Antibody variants against a Bacillales sensory transduction regulator

The target was a sensory transduction regulator from Bacillales, with this sequence: MLPDLVHARHLAQLGLLKDILDETGLATNLLEKSEAIPLHVLMAGFQEDKKGRERFLHFSFLPLNDEEIGAIQLLQIYSTLPFHLQEGRRGEVASLLLEINTRLPIGHFGINEQNELHYRYVYSIPATSTFESEEVLEILSLFVYMCDMFAEHVELVASGEADAEQVIQALR

The binder was an antibody Fv, whose VH and VL chains began as follows: VH: QVQLVQSGAEVKKPGASVKVSCKAFGYYFLFGTIHWVRQAPGQGLEWVGWIQVYQEITKYAQKFQGRVTMTRDTSISTAYMELSRLRSDDTAVYYCARLMRRESSKFLDVWGQGTMVTVSS VL: DIQMTQSPSSVSASVGDRVTIACRASQDISNYLNWYQQRPGKAPQLLIYAASTLHSGVPSRFSGSGSGTDFTLTINSLQPEDFATYYCQQEYSTPWTFGGGTKLEIK

Folding the sequences together gives this model.
């Protein structure tokens, strides 16, 4: 369990990030830690995809003990993909994700224990630093660009419209 | 400071095209959406459409569909609106404006100064 | 398309007066209603979003109310700089539509 002071620092950092994102025109909501929400979470609504589906970004600091890891803070950027993994498609999608993930400069696609498809990046920040506006916005733009570059490929396999081998060959 | 600066006034003949520019300053243009709104002399405001900068996704009011094209150049933080096959009733001031969001609400918080387009024979 | 009807189309008032401007939507738009001020020869400026929330820097003499189909903009203690045309605008659905405007003239 993290000390209350560390949770307070994470909340302050997410508040700064919220201010940065609000100035871009993204809708944001800062959800404070509670019994139902184990960590502070900043949510951002991102622009719709080409199919008109809303996308959401979640920002949270990973729980690190300052006495064990004190030089850095880890910001998780997480997005659930706006489509479902069709029953029986986990193996095909996993094969595709292995191929896609080797091509990514940041982050990775995954399937969580609830069979939800996601894109996740953990952004390392020095413990003594705060967000640099330009840097975090460029990282976020790269995050969404990479996610969108491959989201349609993932959807084809997740829906059953194509097999992983077909899509992998098209990526080569 | 957030600012939108538009190109200068244009005088065109019927049947021509006009391309109005809108340069953004002071915010992260890539994540933004630019709306275009026009106002004929002595008249109210009329929504033309919007462009989402990141993916260049557009939405146009039906009456402009087929005649309007919205584009952008992210390297110079500039949005464009081109209107073709101009008619005299396209004479108006054309504004660009930045979309802002707070919670579920959307609004246009910063407007360009406007570009007068005059269509006359 | 959602039609937005403003009334009155024009009003004359003195400095210090209270002025109320009405806006009616052709269907329920919840609180997705914005108010803009446009001074002569200038671009519109946002006053109020979400029917009642003042935009940053807007004087507290401006207020908005309403939900559903009927909305009002109120100016308490009118000032000389409030000479302008006021527009309501729905953001519930595209195409976004504006009211016809209310021209406020200061006596």
């Amino acid at each position: 369990m993290l000390p209350d002071l560390v949770h307070a620092r994470h909340l302050a950092q997410l508040g700064l990030l919220k201010d940065i994102l609000d100035e871009t025109g993204l809708a944001t909501n800062l959800l404070e830690k509670s019994e139902a929400i184990p960590l502070h979470v900043l949510m951002a609504g991102f622009q719709e995809d080409k199919k008109g589906r809303e996308r959401f970004l979640h920002f949270s600091f990973l729980p690190l003990n300052d006495e064990e890891i004190g030089a850095i803070q880890l910001l998780q950027i997480y997005s659930t993909l706006p489509f479902h993994l069709q029953e029986g498609r986990r193996g095909e999608v996993a094969s595709l994700l292995l191929e896609i993930n080797t091509r990514l400069p940041i982050g990775h696609f995954g399937i969580n224990e609830q069979n939800e498809l996601h894109y996740r990046y953990v952004y390392s920040i020095p413990a003594t630093s705060t967000f640099e506006s330009e840097e975090v916005l460029e990282i976020l733009s790269l995050f969404v660009y990479m996610c969108d570059m491959f989201a349609e490929h993932v959807e084809l396999v997740a829906s059953g419209e194509a097999d992983a081998e077909q899509v992998i060959q098209a990526l080569r | 400071q957030v600012q939108l600066v538009q190109s200068g006034a244009e005088v065109k003949k019927p049947g021509a095209s006009v391309k109005v520019s809108c340069k953004a300053f002071g915010y992260y243009f890539l994540f933004g959406t630019i709306h275009w709104v026009r106002q004929a002399p002595g008249q109210g405001l009329e929504w033309v459409g919007w462009i989402q900068v990141y993916q260049e996704i557009t939405k146009y009011a039906q009456k402009f569909q087929g005649r309007v094209t919205m584009t952008r150049d992210t390297s110079i933080s500039t949005a464009y609106m081109e209107l073709s096959r101009l008619r005299s009733d396209d004479t108006a001031v054309y504004y660009c404006a930045r979309l802002m969001r707070r919670e579920s609400s959307k609004f246009l918080d910063v407007w360009g100064q406007g570009t007068m387009v005059t269509v006359s024979s | 398309d959602i039609q937005m009807t403003q009334s009155p189309s024009s009003v004359s008032a003195s400095v210090g007066d209270r002025v109320t401007i009405a806006c009616r939507a052709s269907q329920d738009i919840s609180n997705y209603l914005n108010w803009y001020q446009q001074r002569p020869g200038k671009a519109p400026q946002l006053l109020i979003y979400a029917a009642s929330t003042l935009h940053s820097g807007v004087p507290s003499r401006f207020s908005g109310s309403g939900s559903g189909t009927d909305f009002t903009l109120t100016i308490n203690s009118l000032q000389p700089e409030d000479f302008a045309t006021y527009y309501c605008q729905q953001e519930y659905s595209t195409p976004w539509t504006f009211g016809g405007g209310t021209k406020l003239e200061i006596k």

The site on the target combined helical residues (D22 to T24, L137, E138, L140, S141, V144, Y145 and D148), strand residues (F46 and R55) and loops (G25 to A27 and Q47 to K50). Numbering is sequential along each chain rather than by an antibody scheme. All structures and binding effects described here were computed, and none was measured.

Each trial edited the template, meaning the best design so far, and was compared with it. The first template was the starting design, which could not be placed on the target with confidence.

Trial 1 made the edit VH F31L in CDR-H1, where the original contacts were unknown. Our model estimated that it diminished binding. The variant had no reliable pose either, so contacts could not explain the result.

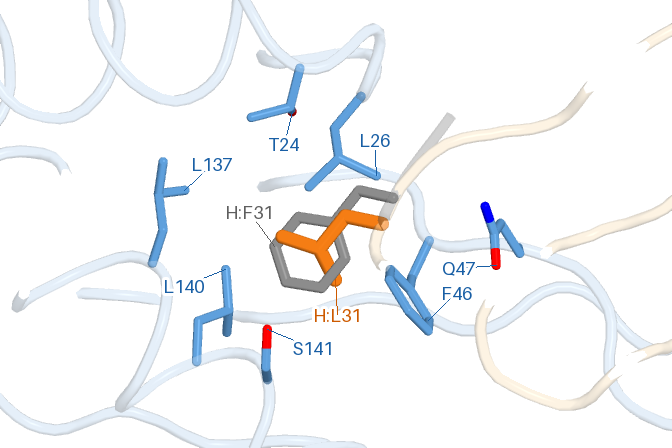
VH F31L is shown with the old side chain gray, the new one orange, and target residues including L26, F46 and L140 blue. Throughout, dashed lines are the polar contacts of just the one model drawn; some don't hold up in repeat predictions, and the text doesn't count them.

Trial 2 combined VH T33H/Y54V, in CDR-H1 and CDR-H2, again with no known contacts to start from. Here the pair lowered predicted binding. The placement remained uncertain, and the effects of the two edits could not be separated.

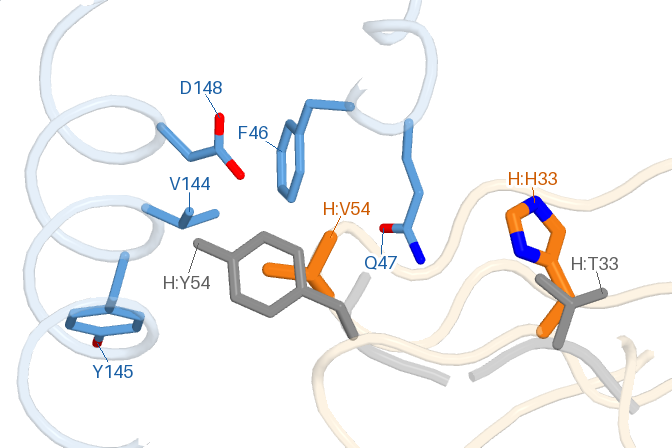
VH T33H/Y54V is shown with target F46, Q47, V144, Y145 and D148.

Trial 3 removed aromatic rings of unknown role from CDR-H1 through VH Y27A/F31I. With these edits, the modelled complex seemed more loosely bound. No dependable structure emerged to suggest why.

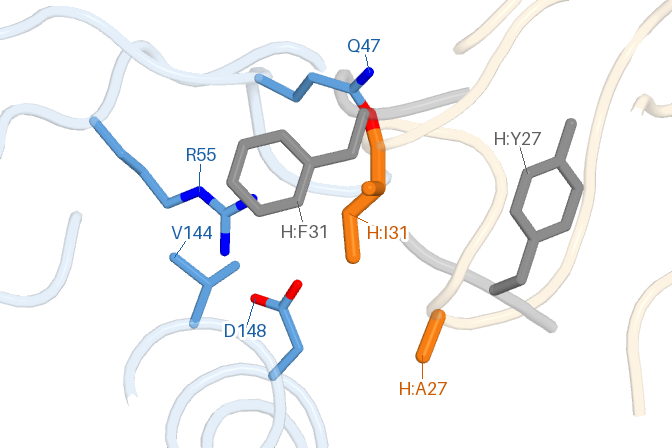
VH Y27A/F31I is shown with target Q47, R55, V144 and D148, with the old binder laid onto the new pose.

Trial 4 tried VH L30Y/F31L/R98L, spanning CDR-H1 and CDR-H3 of the same unplaced template. The variant was predicted to be affinity-lowering. Its pose was also unresolved, and the starting design remained the template.

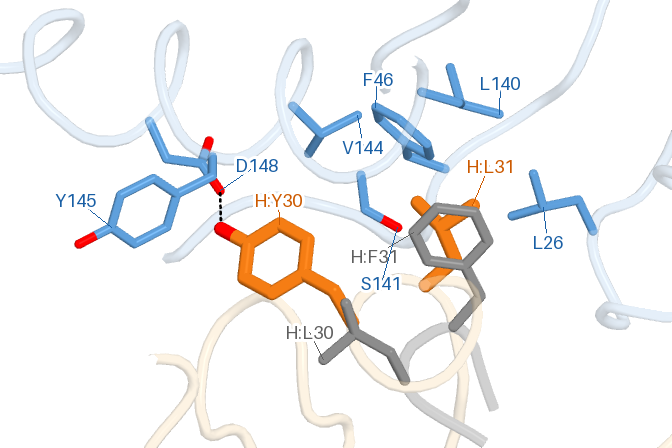
VH L30Y/F31L is shown with target residues including L26, F46, L140 and V144.

Trial 5 edited all three VH loops with G32S/Y54F/R101K, at positions whose partners were still unknown. Our model estimated that the combination boosted binding, and it became the template. There was now a pose to read. VH F54 lay against target F46, V144 and Y145, and the backbone of VH S32 hydrogen-bonded to target Q47. VH K101 touched target A27 and shared a backbone-to-backbone hydrogen bond with target G25. A ring without a hydroxyl plausibly suited the largely nonpolar patch around target V144, although this trial isolated no single edit.

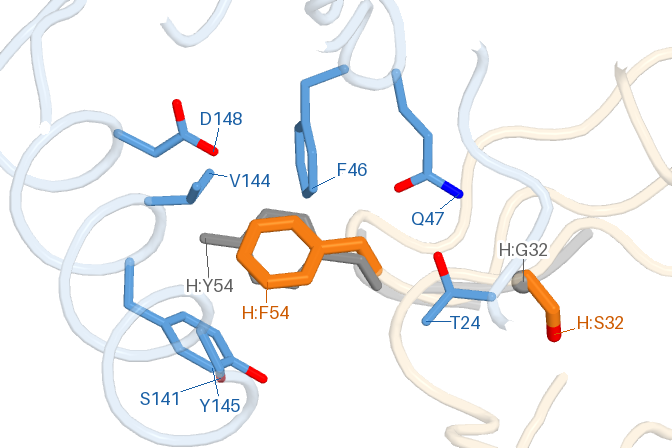
VH G32S/Y54F is shown with target residues including F46, Q47, V144 and Y145.

Trial 6 applied VH L30K/K101R. VH L30 had only grazed target Q47 and S141, while VH K101 had engaged target G25 and A27. Here the pair raised predicted binding greatly, and both edits were carried forward. VH R101 kept the contact with target A27 and traded the backbone bond for a salt bridge to target E54, while VH K30 stayed as peripheral as the leucine. Arginine's reach may have helped, as may an added positive charge near an acidic site, but the credit could not be divided.

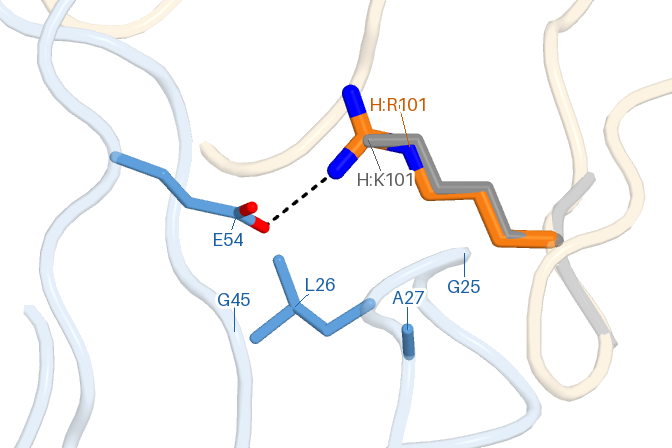
VH K101R is shown with target G25, L26, A27, G45 and E54.

Trial 7 introduced VH F54N/I57V/R101L. In the template, VH F54 rested on target F46, S141, V144 and Y145, VH I57 on target D49 and K50, and VH R101 on target A27 while pairing with target E54. With these edits, the modelled complex seemed more loosely bound, so the template was kept. VH N54 hydrogen-bonded to target D148 and, through its backbone, to target Q47, but lost the ring's packing. VH V57 only brushed target E48 and D49, and VH L101 kept target A27 without the salt bridge. The new hydrogen bonds apparently did not repay the combined losses.

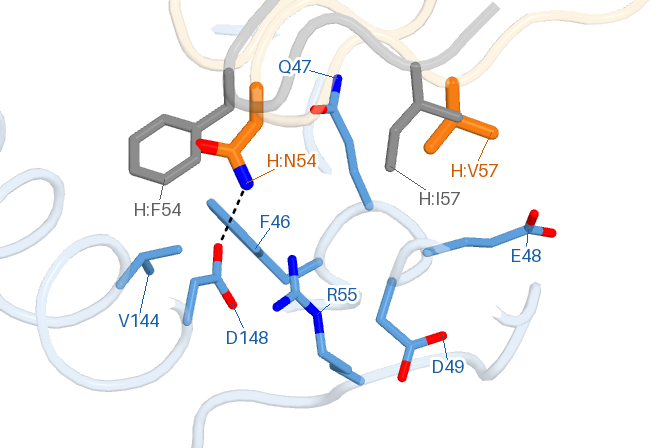
VH F54N/I57V is shown with target residues including F46, Q47, D49 and D148.

Trial 8 repeated VH F31L, now in a template with readable contacts. VH F31 nestled among target T24, L26, F46, L137, L140 and S141, with its backbone hydrogen-bonded to target Q47. The variant was predicted to be strongly affinity-lowering and was set aside. It could no longer be placed reliably. Leucine is also hydrophobic, so this pocket probably needed the size and flat shape of phenylalanine as well as its nonpolar character.

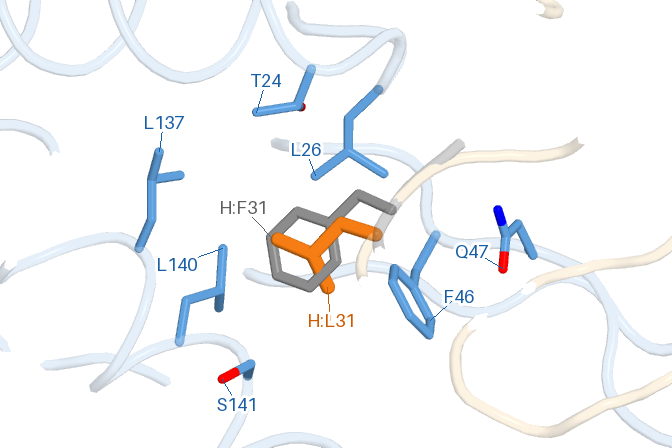
VH F31L is shown with target residues including T24, L26, F46, L137 and L140.

Trial 9 tested VH F54Y, adding a hydroxyl to the ring that lay on target F46, S141, V144 and Y145. Our model estimated that this diminished binding sharply, and phenylalanine stayed. VH Y54 kept the same packing partners and gained hydrogen bonds to the backbone of target S141 and Y145, while the salt bridge from VH R101 to target E54 disappeared. A hydroxyl must shed water to enter an interface, and that cost, or a small shift in pose, may have outweighed its new bonds.

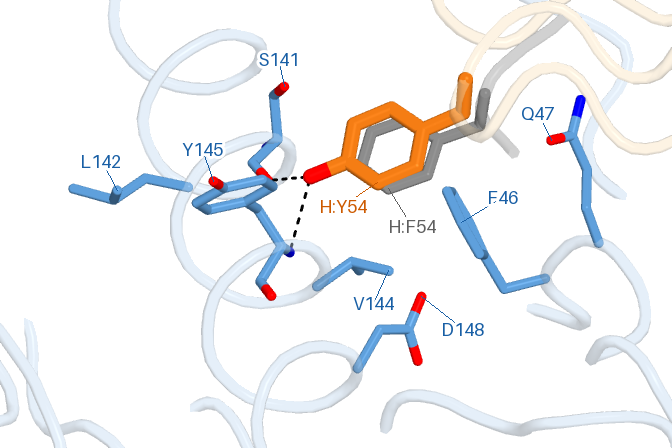
VH F54Y is shown with target residues including F46, S141, V144 and Y145.

Trial 10 made VH F54W, enlarging the ring on that same patch. Here the edit raised predicted binding, and it entered the template. VH W54 retained the packing, hydrogen-bonded to target D148 and added a backbone bond to target Q47. Elsewhere, VH Q55 settled against target K50, VH R102 gained a salt bridge to target E23, and VH R101 exchanged its bridge to target E54 for a bond to the backbone of target G25. Tryptophan offers a broad aromatic face and an NH donor, so it likely united the packing seen with phenylalanine and the polar contacts seen with asparagine.

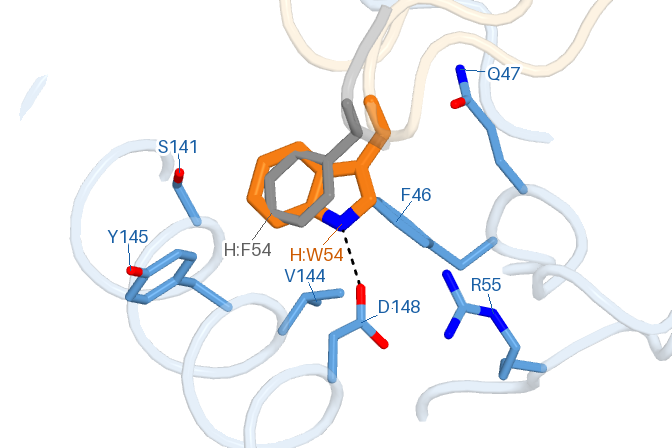
VH F54W is shown with target residues including F46, Q47, V144, Y145 and D148.

Trial 11 tried VH R101K, where the arginine touched target A27 and bonded to the backbone of target G25. With this edit, the modelled complex seemed about as tightly bound, and arginine was retained. VH K101 kept the packing but lacked the hydrogen bond, suggesting that the bond contributed little and that either long, basic side chain could serve in this template.

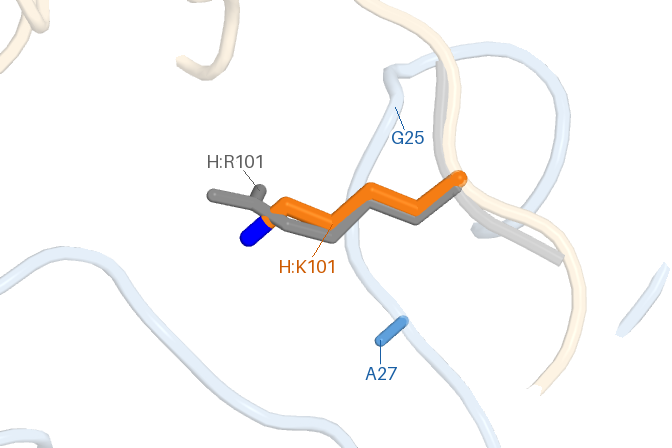
VH R101K is shown with target G25 and A27.

Trial 12 paired VH S32G/W54L. Both old residues made backbone bonds to target Q47, and the tryptophan also covered its nonpolar patch and bonded to target D148. The variant was predicted to lower affinity greatly and was dropped. VH G32 had no stable contact, and VH L54 reached target F46, S141 and V144 but lost Y145 and the hydrogen bonds. VH Q55 shifted its packing from target K50 to D148, VH I57 gained target D49, and VH R98 and R102 lost their bonds to target E23. Both a smaller side chain at VH 54 and glycine's flexibility could have loosened the fit.

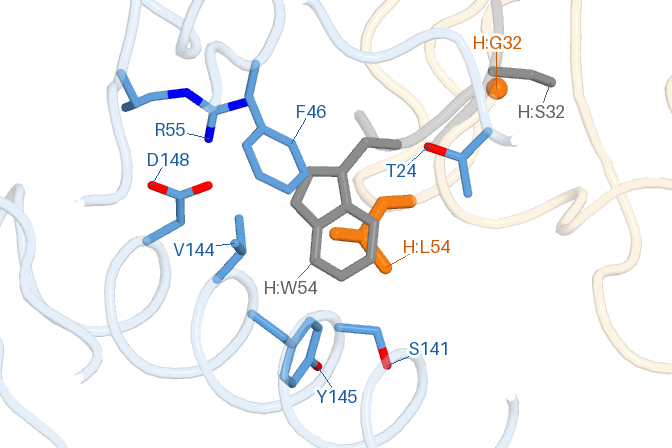
VH S32G/W54L is shown with target residues including F46, S141, V144, Y145 and D148.

Trial 13 used VH Q55N to shorten a CDR-H2 side chain that leaned on target K50 and hydrogen-bonded to target D148. Our model estimated that binding was essentially unchanged, so glutamine stayed. VH N55 bonded instead to the backbone of target E48, while the links from VH R101 to target G25 and from VH R102 to target E23 were lost. The shorter amide seemed to find an adequate substitute partner, and those CDR-H3 links appeared dispensable.

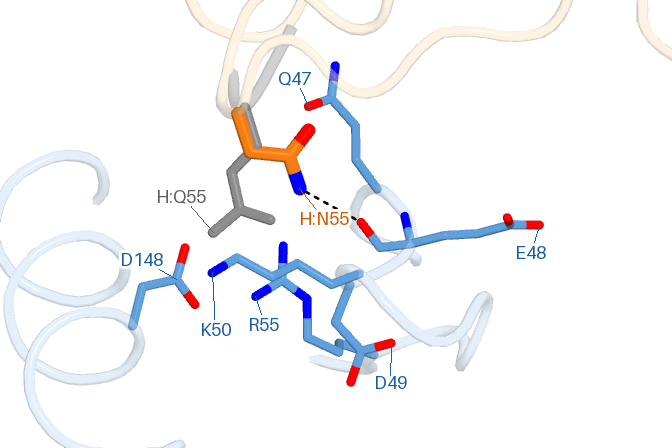
VH Q55N is shown with target residues including E48, K50 and D148.

Trial 14 changed neighbours in CDR-H2 with VH V53L/W54T. VH V53 had scarcely reached target Q47, whereas VH W54 engaged target F46, Q47, S141, V144, Y145 and D148. Here the edits lowered predicted binding severely, and neither was kept. No trustworthy pose remained. Threonine was probably too small to replace the indole ring, though the bulkier leucine beside it may also have contributed.

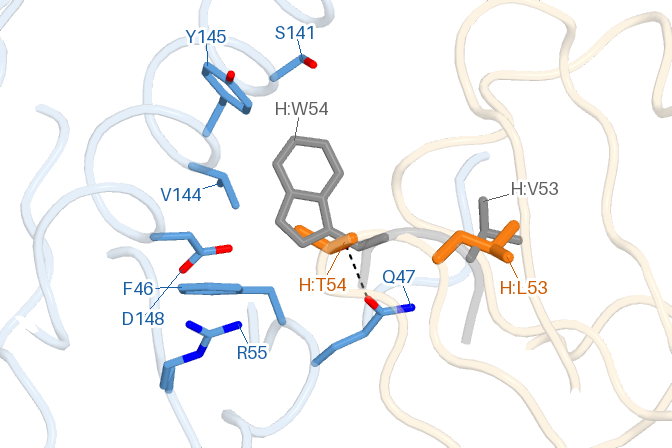
VH V53L/W54T is shown with target residues including F46, Q47, Y145 and D148.

Trial 15 placed VH L99R in CDR-H3, where the leucine only skimmed target G25. With this edit, the modelled complex seemed more loosely bound, and the template stood. VH R99 had the same marginal contact, but VH R101 lost its bond to the backbone of target G25. That bond had been lost without penalty in other variants, so the contacts did not explain the decline.

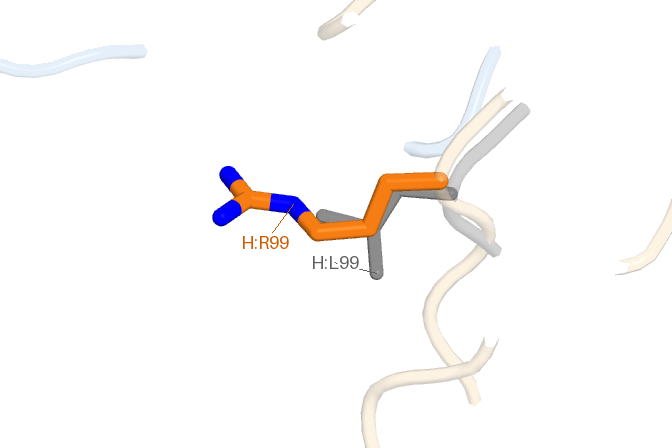
VH L99R is shown with no target residue close enough to be drawn.

Trial 16 tested VH F31M, replacing the ring held among target T24, L26, F46, L137, L140 and S141. The variant was predicted to be strongly affinity-lowering and was not carried forward. As with leucine, the binder's placement became uncertain. A flexible methionine presumably could not fill the pocket as the rigid ring had.

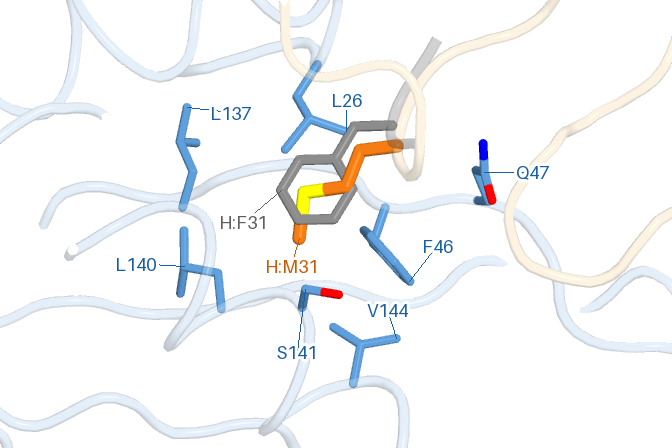
VH F31M is shown with target residues including L26, F46, L137 and L140.

Trial 17 altered charges through VH Y27K/K30D/Q55R. VH Y27 had lightly touched target E23, VH K30 had grazed target Q47 and S141, and VH Q55 had engaged target K50 and D148. Our model estimated that the edits diminished binding greatly, leaving the template unchanged. The variant had no reliable pose. Aspartate near an acidic surface or arginine beside target K50 might have been repelled, but no edit could be blamed individually.

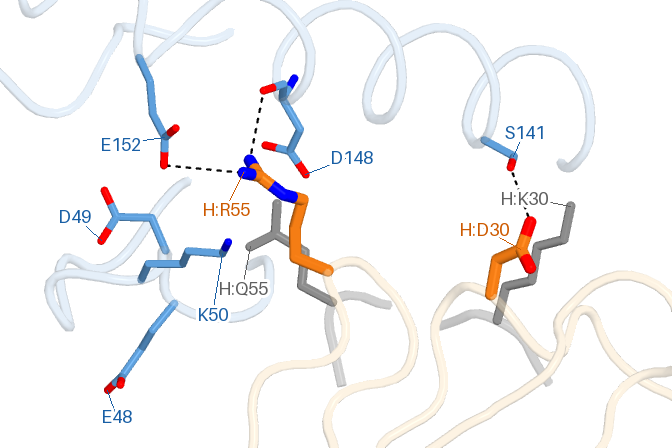
VH K30D/Q55R is shown with target E48, D49, K50, S141, D148 and E152.

The best design overall was the variant from trial 10, which differed from the start by VH L30K/G32S/Y54W, with VH 101 having returned to arginine. It had a confidently modelled interface and was predicted to bind far better than the start. Its sequences were: VH: QVQLVQSGAEVKKPGASVKVSCKAFGYYFKFSTIHWVRQAPGQGLEWVGWIQVWQEITKYAQKFQGRVTMTRDTSISTAYMELSRLRSDDTAVYYCARLMRRESSKFLDVWGQGTMVTVSS VL: DIQMTQSPSSVSASVGDRVTIACRASQDISNYLNWYQQRPGKAPQLLIYAASTLHSGVPSRFSGSGSGTDFTLTINSLQPEDFATYYCQQEYSTPWTFGGGTKLEIK

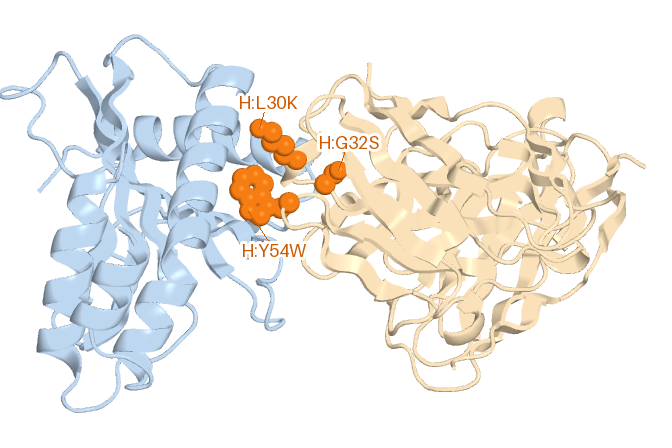
The whole final complex is shown with the target pale blue, the binder pale orange, and side chains that differ from the start as orange spheres.

The predictions favored an interface carried by aromatic residues at VH 31 and VH 54. VH 31 called for phenylalanine in the pocket lined by target L26, F46, L137 and L140. VH 54 did best with tryptophan, which covered target F46, V144 and Y145 while bonding to target D148, followed by phenylalanine, with tyrosine well behind. Around these anchors, the backbones of VH F31, S32 and W54 held target Q47, VH Y28 lay on target L137 and S141, and VH I57 met target K50. In CDR-H3, VH R98, M100, R101 and R102 lined the partly acidic stretch from target D22 to A27, although most of these were never varied alone.

The predictions tolerated glutamine or asparagine at VH 55 and arginine or lysine at VH 101, and supported VH K30 and S32 only as parts of combined edits. They favored avoiding leucine or methionine at VH 31, tyrosine at VH 54 and arginine at VH 99. Less conclusively, because other edits came with them, they also weighed against smaller, nonaromatic residues at VH 54 and the charge changes of VH Y27K/K30D/Q55R.